User: How can an antibody grip a loop and its neighbouring strands when they are crowded with both acidic and basic side chains? That is the problem posed by this site on a DUF4926 domain-containing protein from a Marinimicrobia bacterium.

Target: MAKKTYISMNNVPIGTKMIIKETGKEVELIEIQNYPTSFIVKFDDGTQDSFLTHQVEILNWPDVSQ

Starting Fv: VH: QVQLQESGPGLVKPSETLSLTCTVSGYSSSSAYAYNWIRQPFGKGLEWMGYIASSGRKSFNPSLKNRVTISRDTSKNQFSLKLSSVTAADTAVYYCARFDSPDRNYYWGQGTTVTVSS VL: DIQMTQSPSSLSASVGDRVTITCRASQDISNRLNWYQQKPGKAPKLLIYYASNLQSGVPSRFSGSGSGTDYTFTISSLQPEDIATYFCQQVKSDSDTFGGGTKLEIK

In silico complex, binder last:
């Protein structure tokens, strides 16, 4: 049975594309850390940084079509 | 709304450090933003130099990265640019610009001309 | 580093003409592209963001389209006040890049 399922911030798939709100830049999720929940991301040039969940906009959520 | 104004010396000698300040006024309520420096040689295209974001994260144009420093002073609503070891090729109009997250708009300063000459 | 190739570098057209300017990115930029108008002695003015969204207060004769690596800026009916240089800017990567610009003149 196919139904829409929202993934919690702790379960966003690795490789998910995200937008950094403060710069509008696109990054890729490479690791999730907890306490608090934060996303370790990779920029196009391979550099990494960490953002809290409210600092990003998640692209292509599993339940988001077009 | 948000207004930006560049300031600094208009003339810099070769091999010295170009130093500019951007003063931000008209406060935005946005907590997610980035301050950028962009330059434009006369009659030429625009070259992005780097940003400093609200989180303190920085990024720089790879071609300038070892010569450019961007910093900010949040208590004065200012951010600054230093470009070391300048040559005549660094003569340009220098703009500061602010990216604001909610409207995804860039707010540009009026620009300041910096000439590198003996 | 994402390179932006803008063409043409200059363009001359008559009032009422449809004008088209293109930017090609060296890799997919996922519509993270702005278009600017710059008049002599002035800072660039944002016309279009996210490839196709018209900025507030910008006349509807301006439009943008495209996806992936290929983007197009169009003026549907050229007006005398549209004399300017136009630039694209990719904003996907952590290092912005601009197209080389298109100087638009009226015949």
């Amino acid at each position: 049975m196919a139904k829409k399922t929202y993934i919690s911030m702790n379960n966003v798939p690795i490789g998910t594309k995200m937008i950094i709100k403060e710069t509008g830049k696109e990054v890729e999720l490479i690791e999730i850390q907890n306490y608090p929940t934060s996303f370790i991301v990779k920029f196009d040039d391979g550099t990494q940084d960490s953002f809290l969940t409210h600092q990003v906009e998640i692209l292509n959520w599993p339940d988001v079509s077009q | 709304q948000v207004q930006l104004q560049e300031s600094g010396p208009g003339l810099v000698k070769p091999s010295e450090t170009l130093s500019l300040t951007c003063t931000v006024s008209g406060y935005s309520s946005s907590s997610a933003y980035a301050y950028n420096w962009i330059r434009q040689p006369f009659g030429k295209g625009l070259e992005w130099m780097g940003y400093i974001a609200s989180s303190g994260r920085k990024s720089f144009n790879p071609s300038l990265k070892n010569r450019v420093t961007i910093s900010r002073d949040t208590s004065k609503n200012q951010f600054s640019l230093k470009l070391s070891s300048v040559t005549a090729a660094d003569t340009a109009v220098y703009y500061c610009a602010r990216f604001d997250s909610p409207d995804r708009n860039y707010y540009w300063g009026q620009g300041t001309t910096v000439t590198v000459s003996s | 580093d994402i390179q932006m190739t803008q063409s043409p570098s200059s363009l001359s057209a008559s009032v009422g003409d449809r004008v088209t300017i293109t930017c090609r990115a060296s890799q997919d930029i996922s519509n993270r592209l702005n278009w600017y108008q710059q008049k002599p002695g002035k800072a660039p003015k944002l016309l279009i963001y996210y490839a196709s969204n018209l900025q507030s207060g910008v006349p509807s004769r301006f439009s943008g389209s495209g996806s992936g690596t290929d983007y197009t800026f169009t003026i549907s009916s050229l007006q005398p006040e549209d004399i300017a240089t136009y630039f694209c800017q990719q904003v996907k990567s952590d290092s912005d890049t601009f197209g080389g610009g298109t100087k638009l003149e009226i015949k």

Reply: Polar groups give up water as an interface closes, so they need replacement partners. In the starting model, the heavy chain surrounds the target's K21, E22 and T23 loop, while the light chain meets K25 and E26. All structures and binding outcomes here are predictions, unsupported by experiment.

Binder residues carry H: or L: for heavy or light chain, and target residues have no prefix. Numbering is sequential along each chain.

User: What does the first trial, H:A32G/H:S101Y/L:V91T, do?

Reply: Computed binding is about unchanged, so the starting design remains the baseline. H:Y101 trades serine's hydrogen bond to the K21 backbone for one to E57, and L:T91 adds a backbone hydrogen bond to K25. H:G32 gives up alanine's packing against K21 and E22, so gains and losses may cancel.

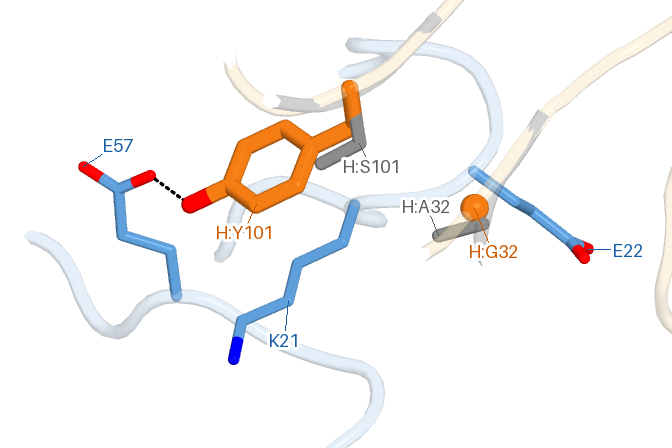
H:S101Y and H:A32G near K21, E22 and E57, with old side chains gray, new ones orange and target residues blue. Only one of the repeated predictions is pictured each time, with dashes for its possible hydrogen bonds; only those that persist from model to model count as bonds in the text.

User: What about H:A34I, in CDR-H1?

Reply: Predicted affinity falls. Isoleucine reaches T23, but the backbone-to-backbone hydrogen bond with E22 disappears, along with some packing by H:A32 and H:F99. The branched side chain probably holds the target loop too far away.

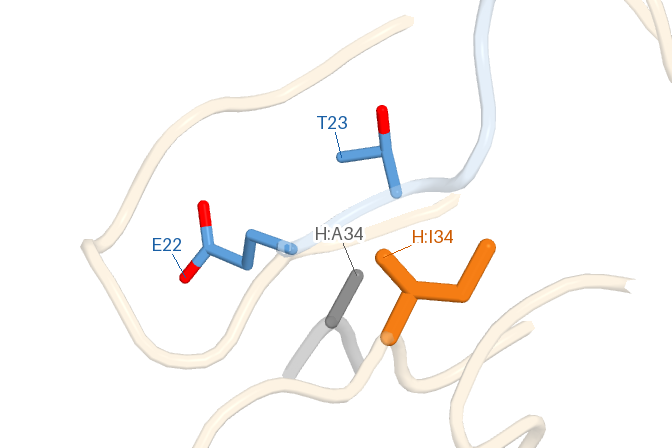
H:A34I beside E22 and T23.

User: And H:S101Y alone, in CDR-H3?

Reply: Predicted affinity rises, and this becomes the baseline. Tyrosine keeps the packing on K21 and again swaps the bond to its backbone for one to E57. Elsewhere, L:Y50 bonds to the G24 backbone and L:K92 forms a salt bridge with D44. The two companion edits in the first trial apparently masked this benefit.

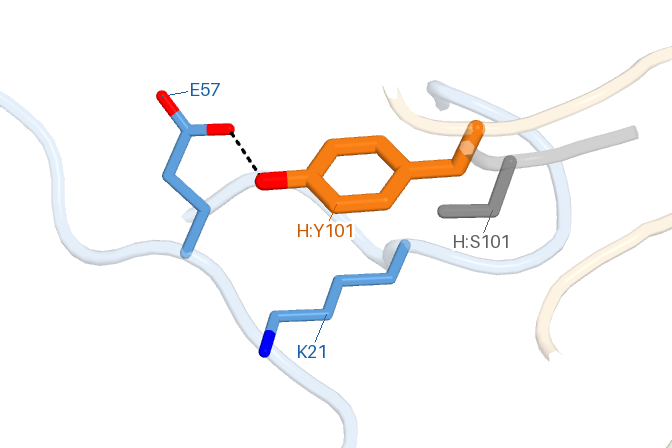
H:S101Y with K21 and E57.

User: How does L:Y50R/L:V91T/L:S95P fare?

Reply: It outperforms the baseline in silico, and all three edits carry forward. L:T91 makes a backbone hydrogen bond to K25, which valine only grazed, while L:S93 switches its hydrogen bonding from K25 to D44. L:D94 gains a salt bridge with K25, and H:R57 leaves F43 and bonds to the S50 backbone.

L:R50 loses tyrosine's bond to G24, and neither it nor L:P95 touches the target consistently. Proline may help shape CDR-L3, but no single edit can take the credit.

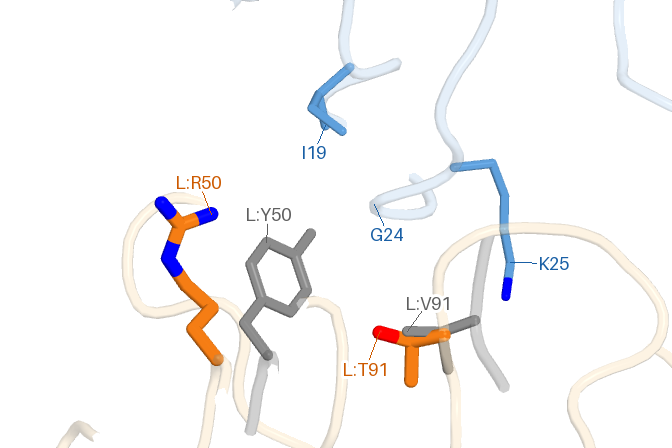
L:V91T and L:Y50R near I19, G24 and K25.

User: What happens with H:Y33W/H:S55G/H:F99L?

Reply: Computed binding goes down sharply. H:G55 lacks the hydroxyl that bonded to E22, and H:S54 loses its backbone bond to the same residue. H:L99 keeps only T23 of phenylalanine's three packing partners, while H:W33, like the tyrosine, just brushes E22. Poorer hydrogen bonding around E22 is a plausible cause, though the edits are not separated.

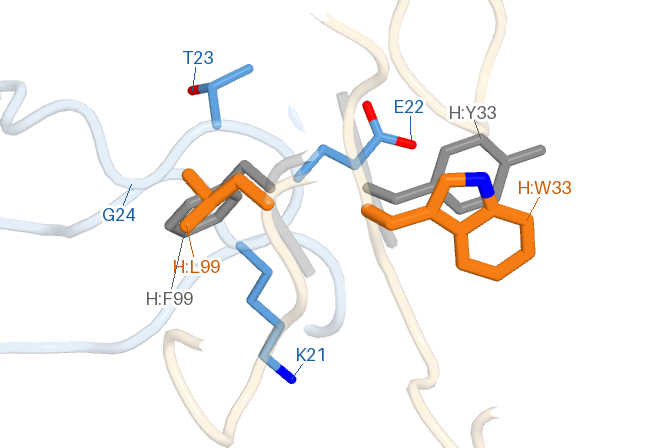
H:F99L and H:Y33W with K21, E22, T23 and G24.

User: What about H:R57V/L:S30N/L:D96N?

Reply: It underperforms badly in silico, and the model cannot place it reliably on the target. In the baseline, H:R57 forms salt bridges with E22 and D49, L:D96 pairs with K25, and L:S30 hydrogen-bonds to E26. Removing two complementary charges at once could explain the loss.

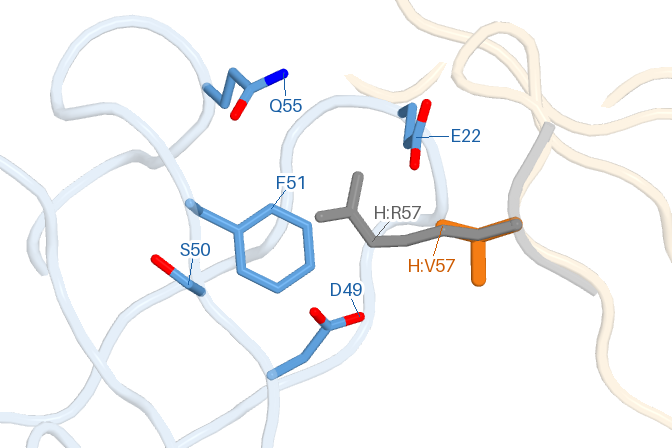
H:R57V laid onto the baseline pose near E22, D49, S50 and F51.

User: How does H:A53Y, in CDR-H2, compare?

Reply: Predicted affinity falls steeply, with no dependable binding arrangement to inspect. The original alanine sits directly against E22, so an aromatic ring probably has too little room there.

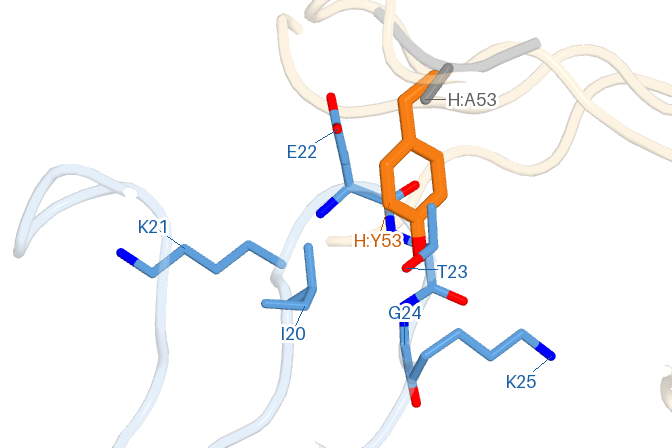
H:A53Y laid onto the baseline pose beside target residues I20 through K25.

User: And L:T91S, in CDR-L3?

Reply: Computed binding holds steady, and the baseline keeps threonine. Both residues bond to K25 through their own backbone, so threonine's extra methyl group seems to matter little.

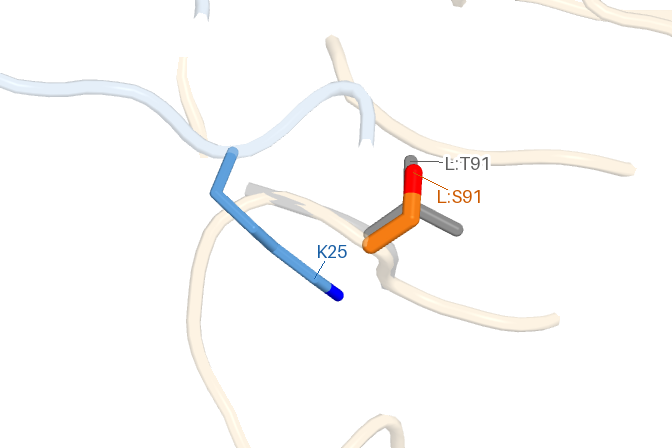
L:T91S next to K25.

User: What does H:F99N do?

Reply: Predicted affinity stays about level, so phenylalanine is retained. Its ring rests against E22, T23 and G24, whereas asparagine only skims the first two. A new bond from H:R104 to the K21 backbone may compensate. This tolerance suggests that losing the ring does not by itself explain the drop with H:Y33W/H:S55G/H:F99L.

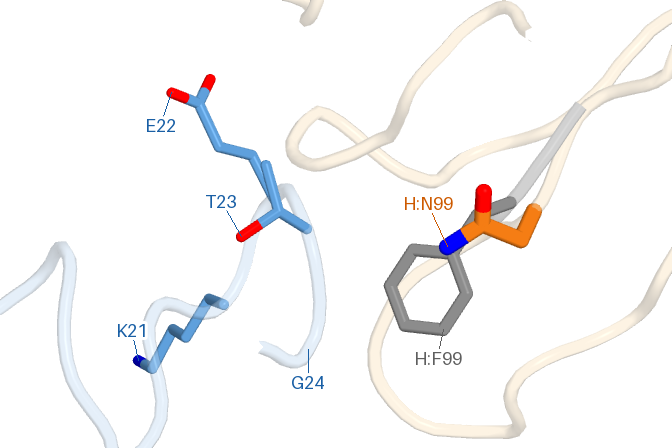
H:F99N with K21, E22, T23 and G24.

User: What comes of H:A53G/H:S54F/H:S55G?

Reply: Computed binding goes down a long way. Both serine hydroxyl bonds to E22 vanish, and the two glycines hardly reach it. Of these three positions, only H:F54 still bonds to E22, through its backbone. The carboxylate is probably left short of donors, and the glycines may also loosen the loop.

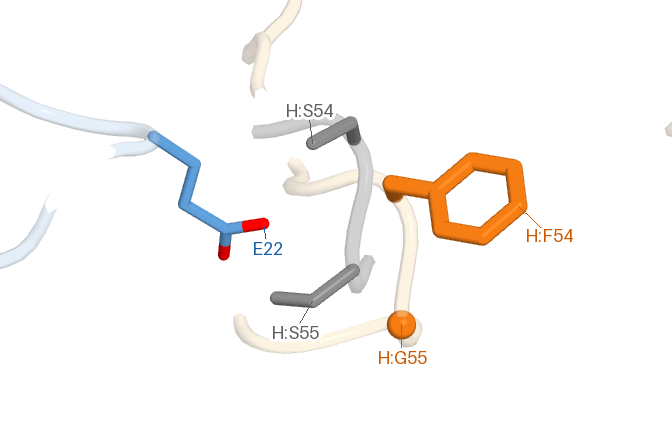
H:S54F and H:S55G around E22.

User: How about H:Y101T?

Reply: The variant underperforms in silico. Threonine lies against G24, giving up tyrosine's contacts with K21 and E57, and H:S54 loses its backbone bond to E22. A hydroxyl alone seems insufficient without the ring to carry it out to E57.

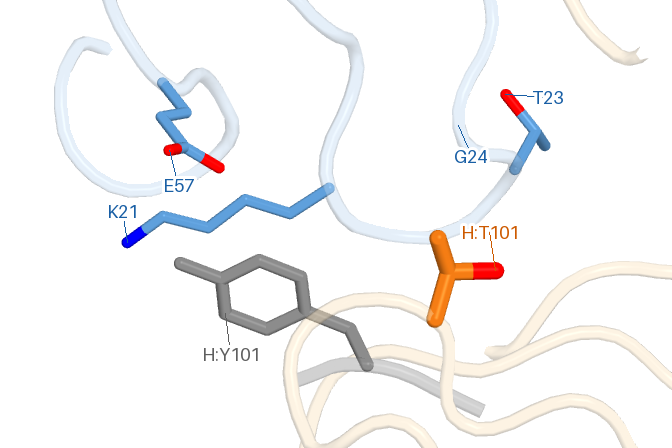
H:Y101T among K21, T23, G24 and E57.

User: What is the result of H:D100E/H:R104G?

Reply: Computed binding goes up, making this the new baseline. The contacts do not explain why: H:R104 loses its salt bridge with E57, and neither new residue has a lasting target contact. A change in CDR-H3 shape or flexibility is possible, and either edit could be responsible.

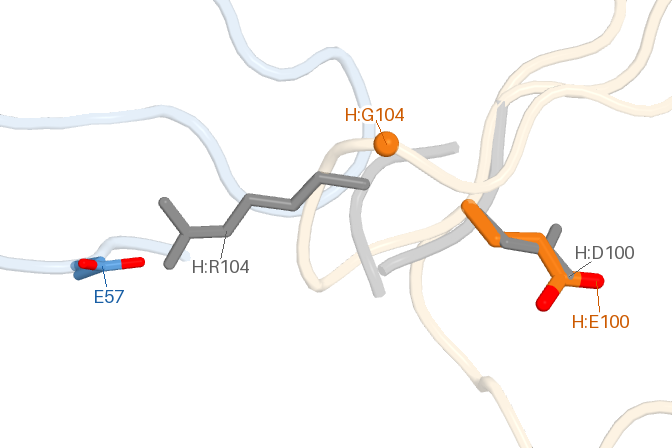
H:R104G and H:D100E shown with E57.

User: And H:Y101S/H:G104R, which restores two starting residues?

Reply: Predicted affinity falls markedly. H:S101 regains its bond to the K21 backbone but lacks tyrosine's packing and its bond to E57, while H:R104 only grazes I19 and G24. This fits the earlier preference for tyrosine, although the arginine may share the blame.

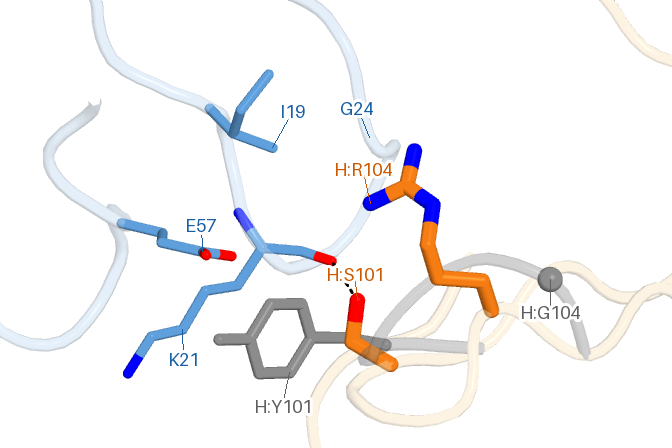
H:Y101S and H:G104R near I19, K21, G24 and E57.

User: What does H:A53L give?

Reply: It underperforms by a wide margin in silico. Leucine touches T23 as well as E22, and the light chain gains contacts with E26 and D44. However, E22 loses its backbone bond with H:A34 and its salt bridge with H:R57, and L:S30 lets go of E26. As with tyrosine here, extra bulk probably disturbs the seating of the loop.

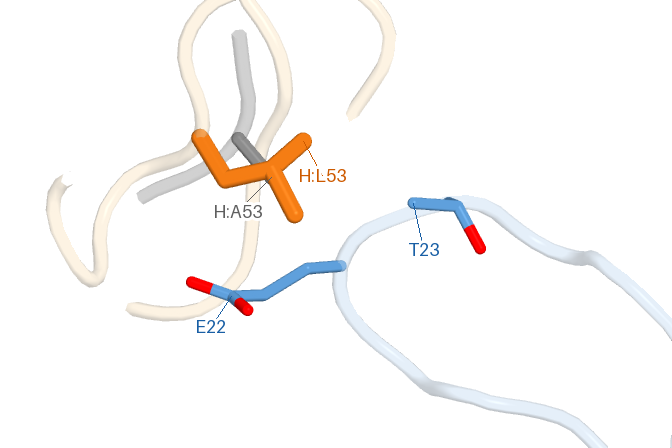
H:A53L beside E22 and T23.

User: How does L:R32S, in CDR-L1, fare?

Reply: It performs on a par with the baseline in silico and is not adopted. Serine loses arginine's packing against I19, which suggests that this contact contributes little.

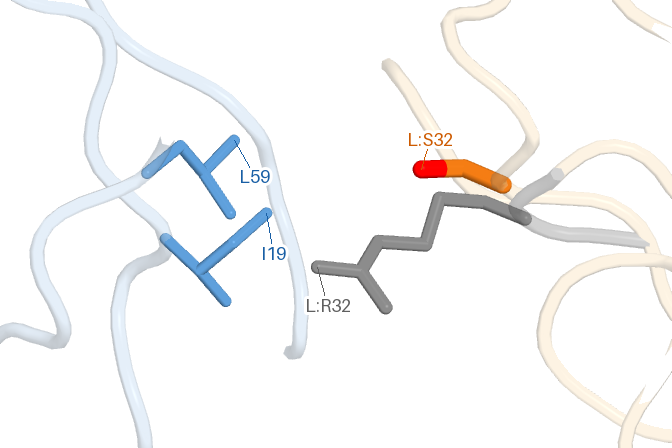
L:R32S with target residues I19 and L59.

User: What about L:D96N alone?

Reply: Predicted affinity falls, so aspartate stays. Asparagine still hydrogen-bonds to K25 but cannot form the salt bridge. Because the two side chains are similar in size, charge is the likely difference. The drop is smaller than with H:R57V/L:S30N/L:D96N, hinting that the other edits there also hurt, although the baselines differ.

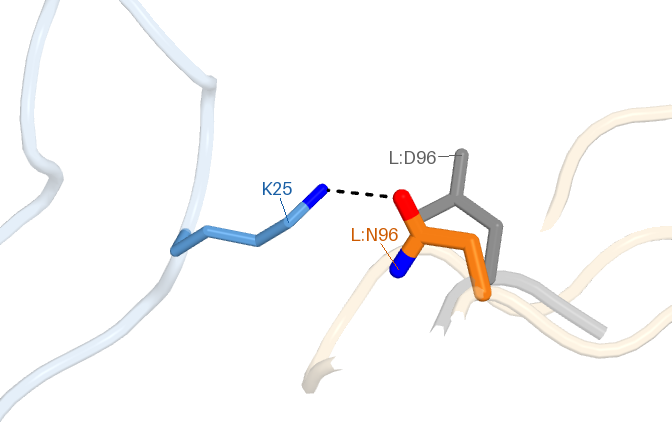
L:D96N next to K25.

User: Which design is best overall, and what does this target want from a binder?

Reply: The best carries H:D100E/H:S101Y/H:R104G/L:Y50R/L:V91T/L:S95P. Its predicted binding is far better than that of the start, with moderate confidence in the modelled interface.

Final Fv: VH: QVQLQESGPGLVKPSETLSLTCTVSGYSSSSAYAYNWIRQPFGKGLEWMGYIASSGRKSFNPSLKNRVTISRDTSKNQFSLKLSSVTAADTAVYYCARFEYPDGNYYWGQGTTVTVSS VL: DIQMTQSPSSLSASVGDRVTITCRASQDISNRLNWYQQKPGKAPKLLIYRASNLQSGVPSRFSGSGSGTDYTFTISSLQPEDIATYFCQQTKSDPDTFGGGTKLEIK

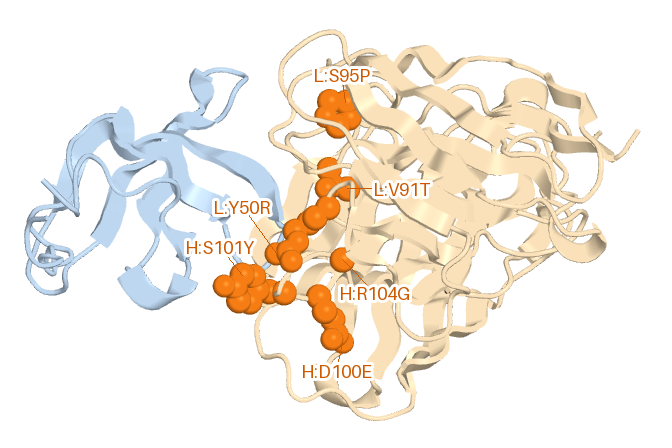
The whole final complex, with the target pale blue, the binder pale orange and side chains that differ from the start as orange spheres.

The predictions favor a snug, donor-rich pocket for E22: small alanines at H:34 and H:53, serine hydroxyls at H:54 and H:55, and an arginine at H:57 that also pairs with D49. The alanines are supported by single edits, the serines and arginine only by contacts and combined edits.

They also favor tyrosine at H:101, long enough to lie against K21 and reach E57, and a negative charge at L:96 for K25. L:D94 and the backbone of L:91, whether threonine or serine, give that lysine further partners. The packing by H:F99 and L:R32 appears more dispensable, while residues without direct contacts can still matter.

The changes to avoid are adding bulk at H:34 or H:53, stripping donors from around E22, shortening H:Y101 and neutralizing L:D96.